# Tuning an antibody against a bacterial cupin

Our target is a bacterial cupin, a member of a protein superfamily known for its small beta barrel. The site we are looking at consists mostly of loops, with a little strand and helix, and brings together an early segment of the sequence and a charged stretch near its end.

Here is the target: MGRTHQPGQSEFKATLPENIDWKPFPAFPSSVRLAVVVGQPAEAAPYVIRVKVPSGVKLMPHSHPEDRVYTVISGIFYIGLGDQFDGGKLQAYPPGSVIVLPGDTSHFHWAKSGEYVTQVTAIGPLGLEYLDPNDDPRNRGDHRGDRD

And here is our starting binder, an antibody Fv: VH: EVQLQQSGPELVQPGASVKISCKTSGYFVQFGFIHWVKQSHGKSLEWIGGILMYNGKTSYKQSFKDKATLTVDKSSSTAYMELNSLTSEDSAVYYCATYGFAYWGQGTLVTVSA VL: DILLTQSPAILSVSPGERVSFSCRASQSIDYYLHWFQQRINGSPRLLIEYADILVSGIPSRFSGSGSGTDFTLTINSVESEDIADYYCQQVKKLPTTFGSGTKLEIK

Co-folded model of the target and the binder:
Amino acid sequence: MGRTHQPGQSEFKATLPENIDWKPFPAFPSSVRLAVVVGQPAEAAPYVIRVKVPSGVKLMPHSHPEDRVYTVISGIFYIGLGDQFDGGKLQAYPPGSVIVLPGDTSHFHWAKSGEYVTQVTAIGPLGLEYLDPNDDPRNRGDHRGDRD
Amino acid sequence: EVQLQQSGPELVQPGASVKISCKTSGYFVQFGFIHWVKQSHGKSLEWIGGILMYNGKTSYKQSFKDKATLTVDKSSSTAYMELNSLTSEDSAVYYCATYGFAYWGQGTLVTVSA
Amino acid sequence: DILLTQSPAILSVSPGERVSFSCRASQSIDYYLHWFQQRINGSPRLLIEYADILVSGIPSRFSGSGSGTDFTLTINSVESEDIADYYCQQVKKLPTTFGSGTKLEIK
């Protein structure tokens, strides 16, 4: 038999930026958009997603079981490490930056310099667990630091 | 689009158990938290608990910890709630909801008769 | 647990009238309050999220206001299809809780 390819990688495919299919994601505030570019994040296989975080939105402390590689596509990506949100621990990364985030590392984000877009490359399944259940958007549908 | 389809009505005897299903479909539903809500006749809505579809992690309102058991079948994208030791006070419509509380199932009527 | 008190229990109005529903929280919930409509034999339908954000597909005659502990749902011109029970829900803290509801009747 011929070679078995990873899911979503059995044929040549290109996705232009204007054709990225942005959708809400239940584990993020309702204004955040997530797009699957390669693979199926629920599967134990490689995936590529993009995440678009609007200006001012915070992603409260959480972790992922899988190792992740982030690439900053646009805007300034802020990430801080730890179990509690602390704006003083945020580090800023411009477009083109590549960040390795090991699995089970607690971290948080804030789009304090406007909207940003990241690409995440990882081996699934994708998981996300909030340190504080009251911060989990799945319990309320949106988690904003301030009003419109 | 996201949809939740619940199992049909149940007529059961006191002391029995019942298991209600909530089949989910639509984008990213496997990453969602499925909430369960009770509504007794003529009364308000009461949150029972919720379960995370992809790993089965649960959260319960304290008063329901010994009454309800939440489970999932990840492969069929279906959440379940089992109610045990039924009494007439458990007669109600039970709803599932996801994406926070943006999408609701149609409800499942449970009637516990003497 | 955060208690939500809705008043009045019943509102009876004529078509075309403006009506307001009140929800009061036992402690500050900032803007973490949703409003639902439930028609007879129907499932809850989300109308307003986060106190004042109208959900896509909900008629513009519905609006929400308030923050902290006092919240209001308003229908600026009641239609016959608006006959329903209306509930508020806080999503600030687990366990999430619902108000007792207000029944809207059309004369």

Nothing here has been assayed: every structure and every effect on binding is a model's prediction. H: marks the antibody's heavy chain, L: marks its light chain, and residues without a prefix belong to the target. Numbering runs sequentially along each chain. Each variant is built on the best design so far.

1. We begin in CDR-H2 with H:Y54->L. The tyrosine rests against G127 and hydrogen-bonds to the backbone of L128. Against the starting design, the predicted advantage goes to the variant, and we keep it. The leucine touches A42 instead, while H:F33 gains contact with D136, H:Y27 leaves P24 and H:L52 leaves R138. Perhaps the smaller side chain lets the heavy chain settle more comfortably.

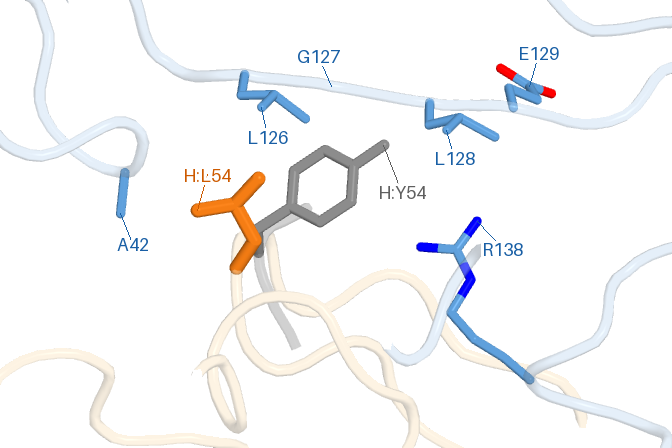
H:Y54->L near A42, G127 and L128, with the old side chain gray, the new one orange and target residues blue. The close-ups each come from a single predicted structure, whose polar contacts are dashed; only those that persist from model to model count as bonds in the text.

2. Next comes H:F33->Y in CDR-H1, where the phenylalanine lies against D136, R138 and N139. With this mutation, the binder is predicted to hold the target about as tightly, so the phenylalanine stays. The tyrosine hydrogen-bonds to D136 and still touches R138 and N139, but L:V91 and L:K92 lose their backbone hydrogen bonds to R140. The gain and the losses may cancel.

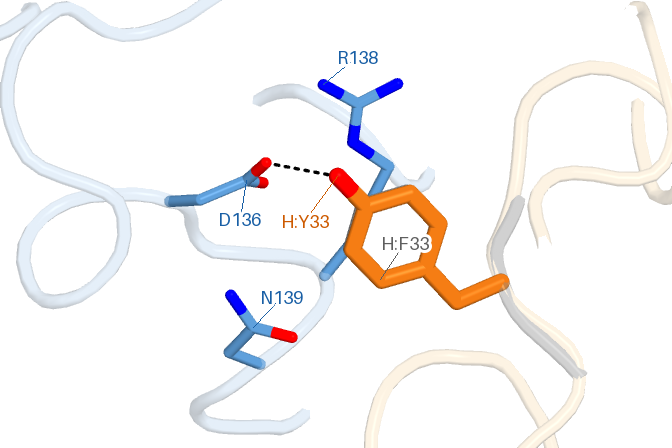
H:F33->Y beside D136, R138 and N139.

3. Now take L:V91->L in CDR-L3. The valine sits against R140 and hydrogen-bonds to it through its backbone. In the model, this variant looks like a worse binder than the best design so far, and we drop it. Leucine still touches R140, but the hydrogen bond goes, and L:Y32 loses its hold on that arginine. Despite new contacts elsewhere, the extra bulk probably disturbs the fit around R140.

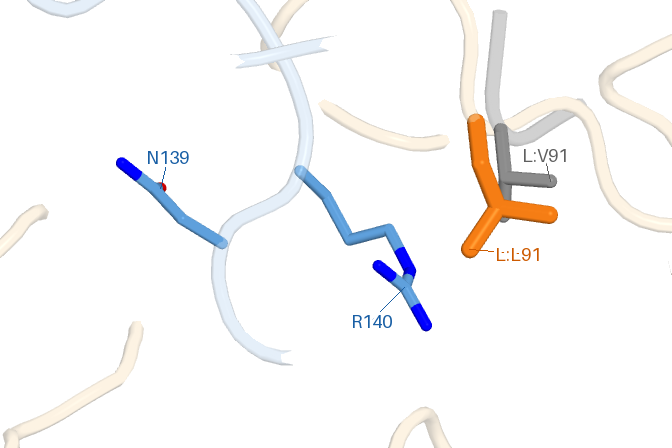
L:V91->L beside N139 and R140.

4. Back in CDR-H1, we have H:F31->E. This ring nestles among F25, P41, A42 and L126, and the residue's backbone hydrogen-bonds to R138. The prediction is a large regression from the best design so far, so we discard it. The model cannot place this binder reliably, leaving no new contacts to inspect. A likely cause is the cost of putting a negative charge into a hydrophobic pocket.

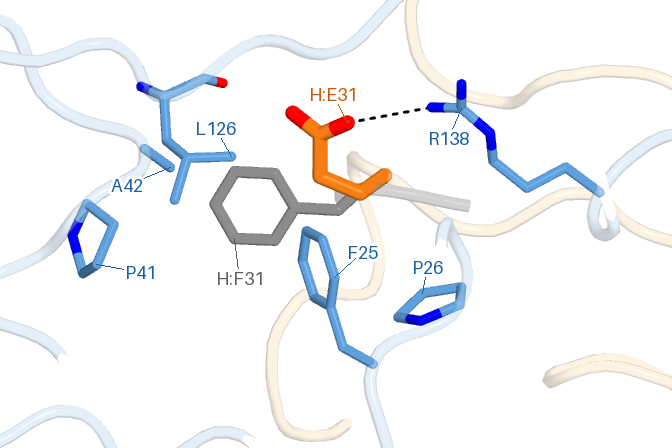
H:F31->E with F25, P41, A42, L126 and R138.

5. Consider L:V91->W, again replacing the valine that touches and hydrogen-bonds to R140. Our model suggests that this greatly hinders recognition of the target, and the valine stays. Tryptophan spreads across N139, R140 and G141, but the backbone hydrogen bond disappears. H:F31 also loses its bond to R138, and H:F33 parts from D136 and N139. The big ring seems to make its contacts at the heavy chain's expense.

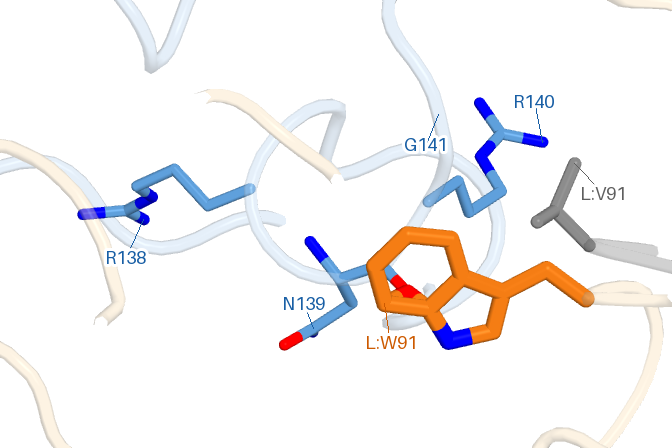
L:V91->W with R138, N139, R140 and G141.

6. Here is a pair, H:G100->Q + L:V91->L. The CDR-H3 glycine only grazes P137, R138 and G141, while the valine holds R140. Against this variant, the best design so far has a large predicted advantage, so we keep neither mutation. Glutamine contacts P137 and R138 and hydrogen-bonds to the backbones of P26 and P137. Leucine still touches R140, but both it and L:H34 lose hydrogen bonds there, and the positive L:K92 comes close to that arginine. Since the leucine alone does less harm, the glutamine probably adds to the crowding.

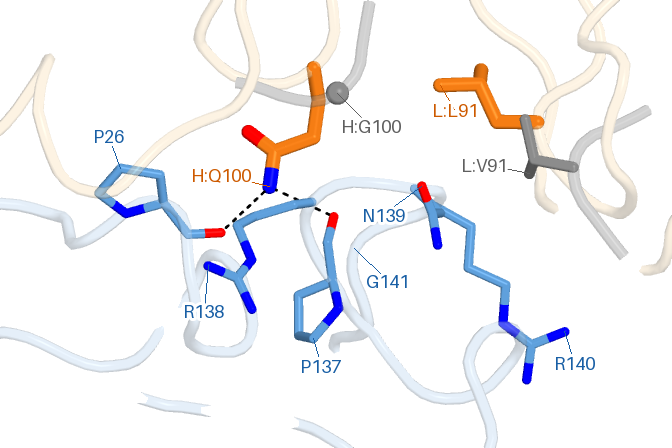
H:G100->Q + L:V91->L with P26, P137, R138 and R140.

7. Next door in CDR-H3 is H:Y99->W, where the tyrosine leans on P24 and P26. With this mutation, the modelled binder appears to bind more tightly, and we carry it forward. Tryptophan keeps both prolines and also reaches F25. Aromatic rings stack well on proline, and the broader ring plausibly covers more of this nonpolar patch.

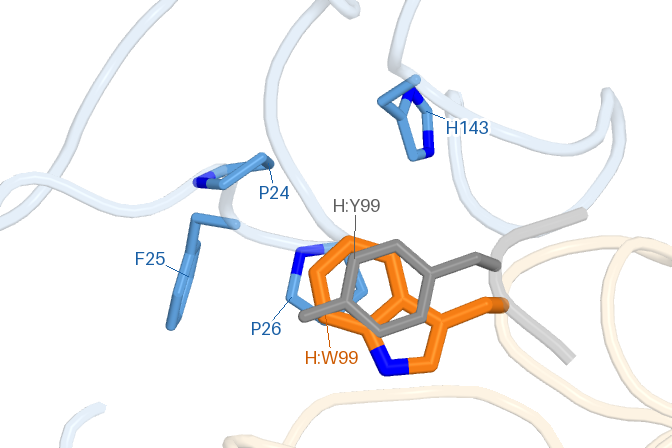
H:Y99->W beside P24, F25 and P26.

8. We turn to H:Q30->D + L:Y31->D, in CDR-H1 and CDR-L1. The glutamine touches A42, while the tyrosine lies along R147 and hydrogen-bonds to D148. As computed, this variant looks neither better nor worse than the best design so far, which stands. H:D30 still touches A42, but L:D31 makes no lasting contact. The tyrosine's contacts may be worth little, and an acid near an arginine does not guarantee a salt bridge.

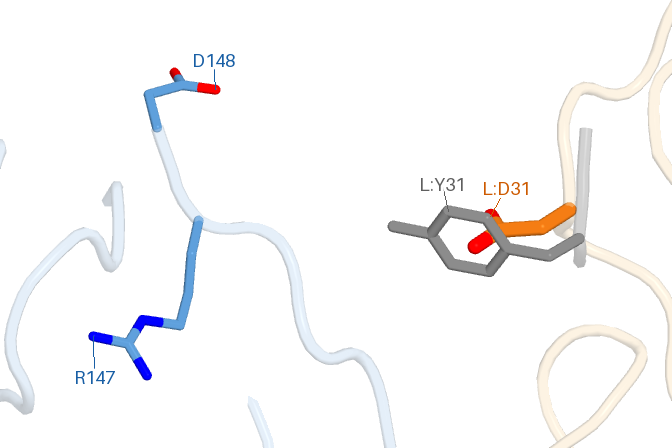
L:Y31->D with R147 and D148.

9. Now for H:K57->W + L:D52->E. The CDR-H2 lysine forms a salt bridge with E129, and the CDR-L2 aspartate forms one with R147. The prediction is a regression from the best design so far, so we leave both behind. Neither new side chain engages the target steadily. H:F33 also loses D136, H:L54 loses a contact with P125, and L:Y32 loses its hydrogen bond to R140. The missing salt bridges are the likely cause, though we cannot divide the blame.

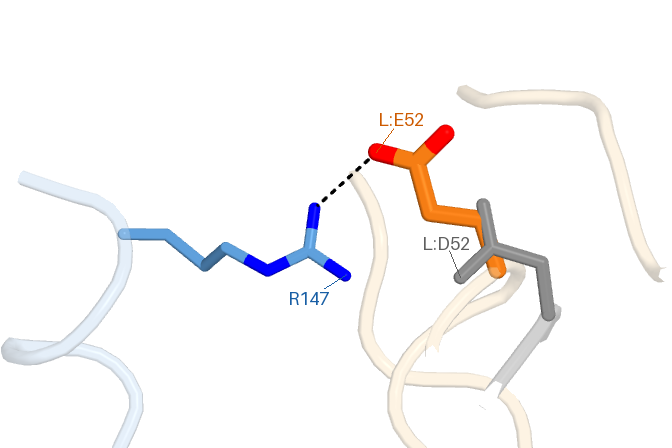
L:D52->E with R147.

10. Staying in CDR-L2, we try L:I53->S, where the isoleucine merely brushes R147. Our model suggests that recognition is essentially unaffected, and the isoleucine stays. Serine hydrogen-bonds to R144, and L:Y50 gains contact with R140. The new bond may simply replace one made to water.

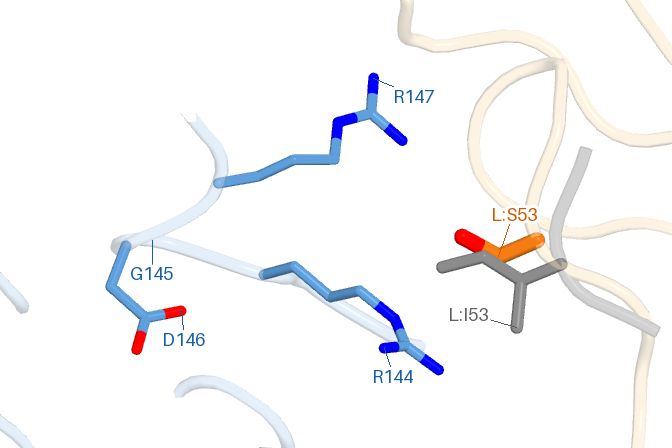
L:I53->S beside the stretch from R144 to R147.

11. Take H:A102->N + L:L94->Y. The CDR-H3 alanine has only a glancing contact with D142. The CDR-L3 leucine rests on N139, and its backbone hydrogen-bonds to N134. In predicted binding, the advantage lies heavily with the best design so far, and we discard the pair. No trustworthy bound structure emerges, so contacts cannot explain the result. Both side chains grow, and either might be too large.

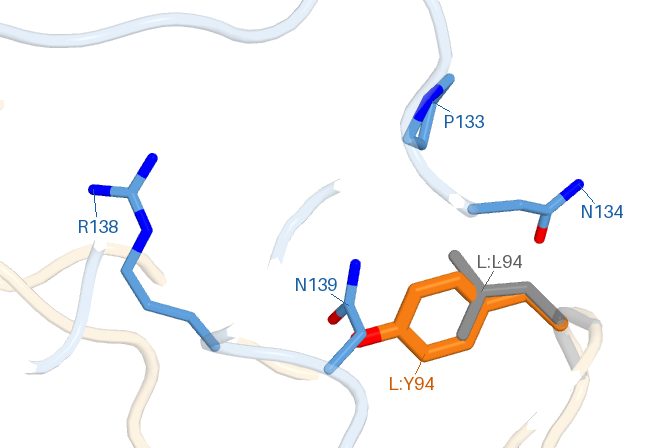
L:L94->Y near N134 and N139, with the variant laid onto the earlier design's pose.

12. Then comes H:Q30->E, replacing the glutamine that touches A42. With this mutation, the binder is expected to bind about as tightly, so we retain the glutamine. Glutamate keeps the A42 contact, while H:L54 slips off P125. Together with the earlier aspartate, this suggests that the position tolerates a negative charge without profiting from it.

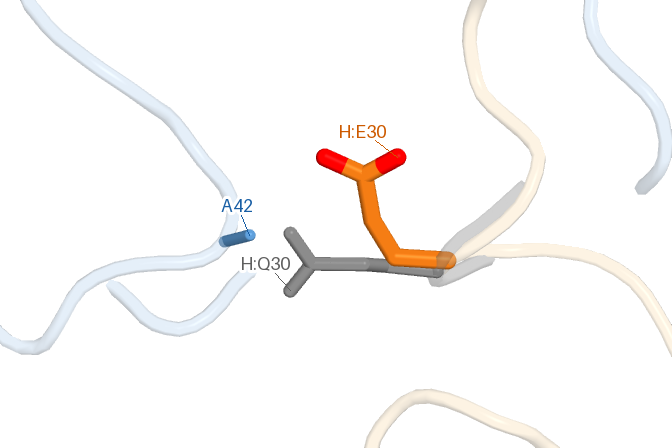
H:Q30->E beside A42.

13. Now consider H:F33->I + L:Y32->P. The phenylalanine contacts D136, R138 and N139, and the CDR-L1 tyrosine both touches and hydrogen-bonds to R140. In the model, this variant looks like a better binder than the best design so far, and both mutations go forward. Isoleucine retains only R138, and proline touches R140 without the hydrogen bond. These contacts do not explain the gain. Proline might stiffen its loop, or smaller residues might ease the fit, but neither mutation is tested alone.

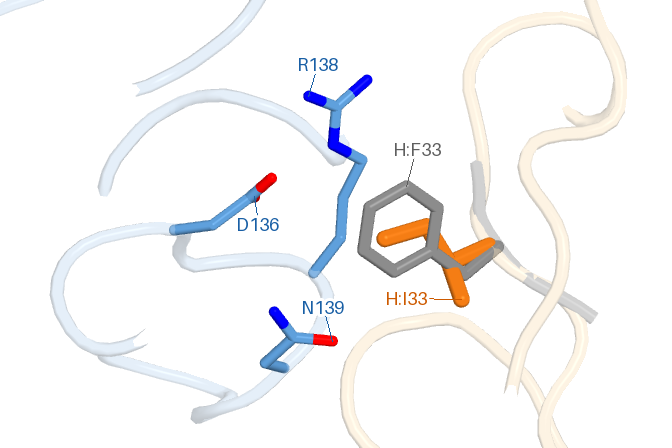
H:F33->I with D136, R138 and N139.

14. On that background we try L:V91->F, where the valine now simply rests against R140. The prediction is a large step back from the best design so far, so we keep the valine. The ring reaches N139, R140 and G141, and the backbones of H:W99 and H:G100 gain hydrogen bonds to R140. However, H:H35 loses N139 and L:E49 loses H143. As with leucine and tryptophan, bulk here seems to displace neighbouring contacts.

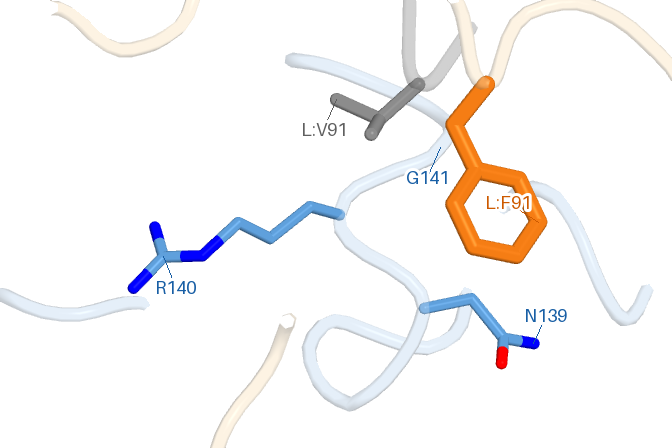
L:V91->F with N139, R140 and G141.

Our best design overall therefore carries H:F33->I + H:Y54->L + H:Y99->W + L:Y32->P. It is predicted to bind far better than the start, and the model is confident of its interface.

Here is its sequence: VH: EVQLQQSGPELVQPGASVKISCKTSGYFVQFGIIHWVKQSHGKSLEWIGGILMLNGKTSYKQSFKDKATLTVDKSSSTAYMELNSLTSEDSAVYYCATWGFAYWGQGTLVTVSA VL: DILLTQSPAILSVSPGERVSFSCRASQSIDYPLHWFQQRINGSPRLLIEYADILVSGIPSRFSGSGSGTDFTLTINSVESEDIADYYCQQVKKLPTTFGSGTKLEIK

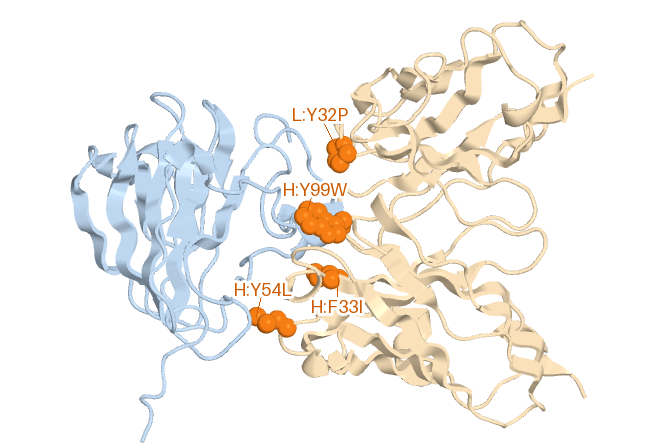
The whole final complex, with the target pale blue, the binder pale orange and the side chains that differ from the start as orange spheres.

So what does this target want? The predictions favor aromatic rings on its nonpolar patch: H:F31 among F25, P41, A42 and L126, and H:W99 across P24 to P26. H:F28 shares that patch, though no variant tests it. They also favor leucine over tyrosine at H:54, and the compact H:I33 and L:P32, taken together, beside R138 and R140. Among the charged residues, they favor keeping H:K57 opposite E129 and L:D52 opposite R144 and R147. Positions H:30, L:31 and L:53 appear to tolerate the polar replacements tried.

The predictions argue against an acid at H:31, against anything bulkier than valine at L:91, and probably against enlarging H:G100. They also disfavor enlarging H:A102 and L:L94 together. Above all, they favor leaving room for the target's stretch from P137 to G141, where added contacts repeatedly come at the cost of existing ones.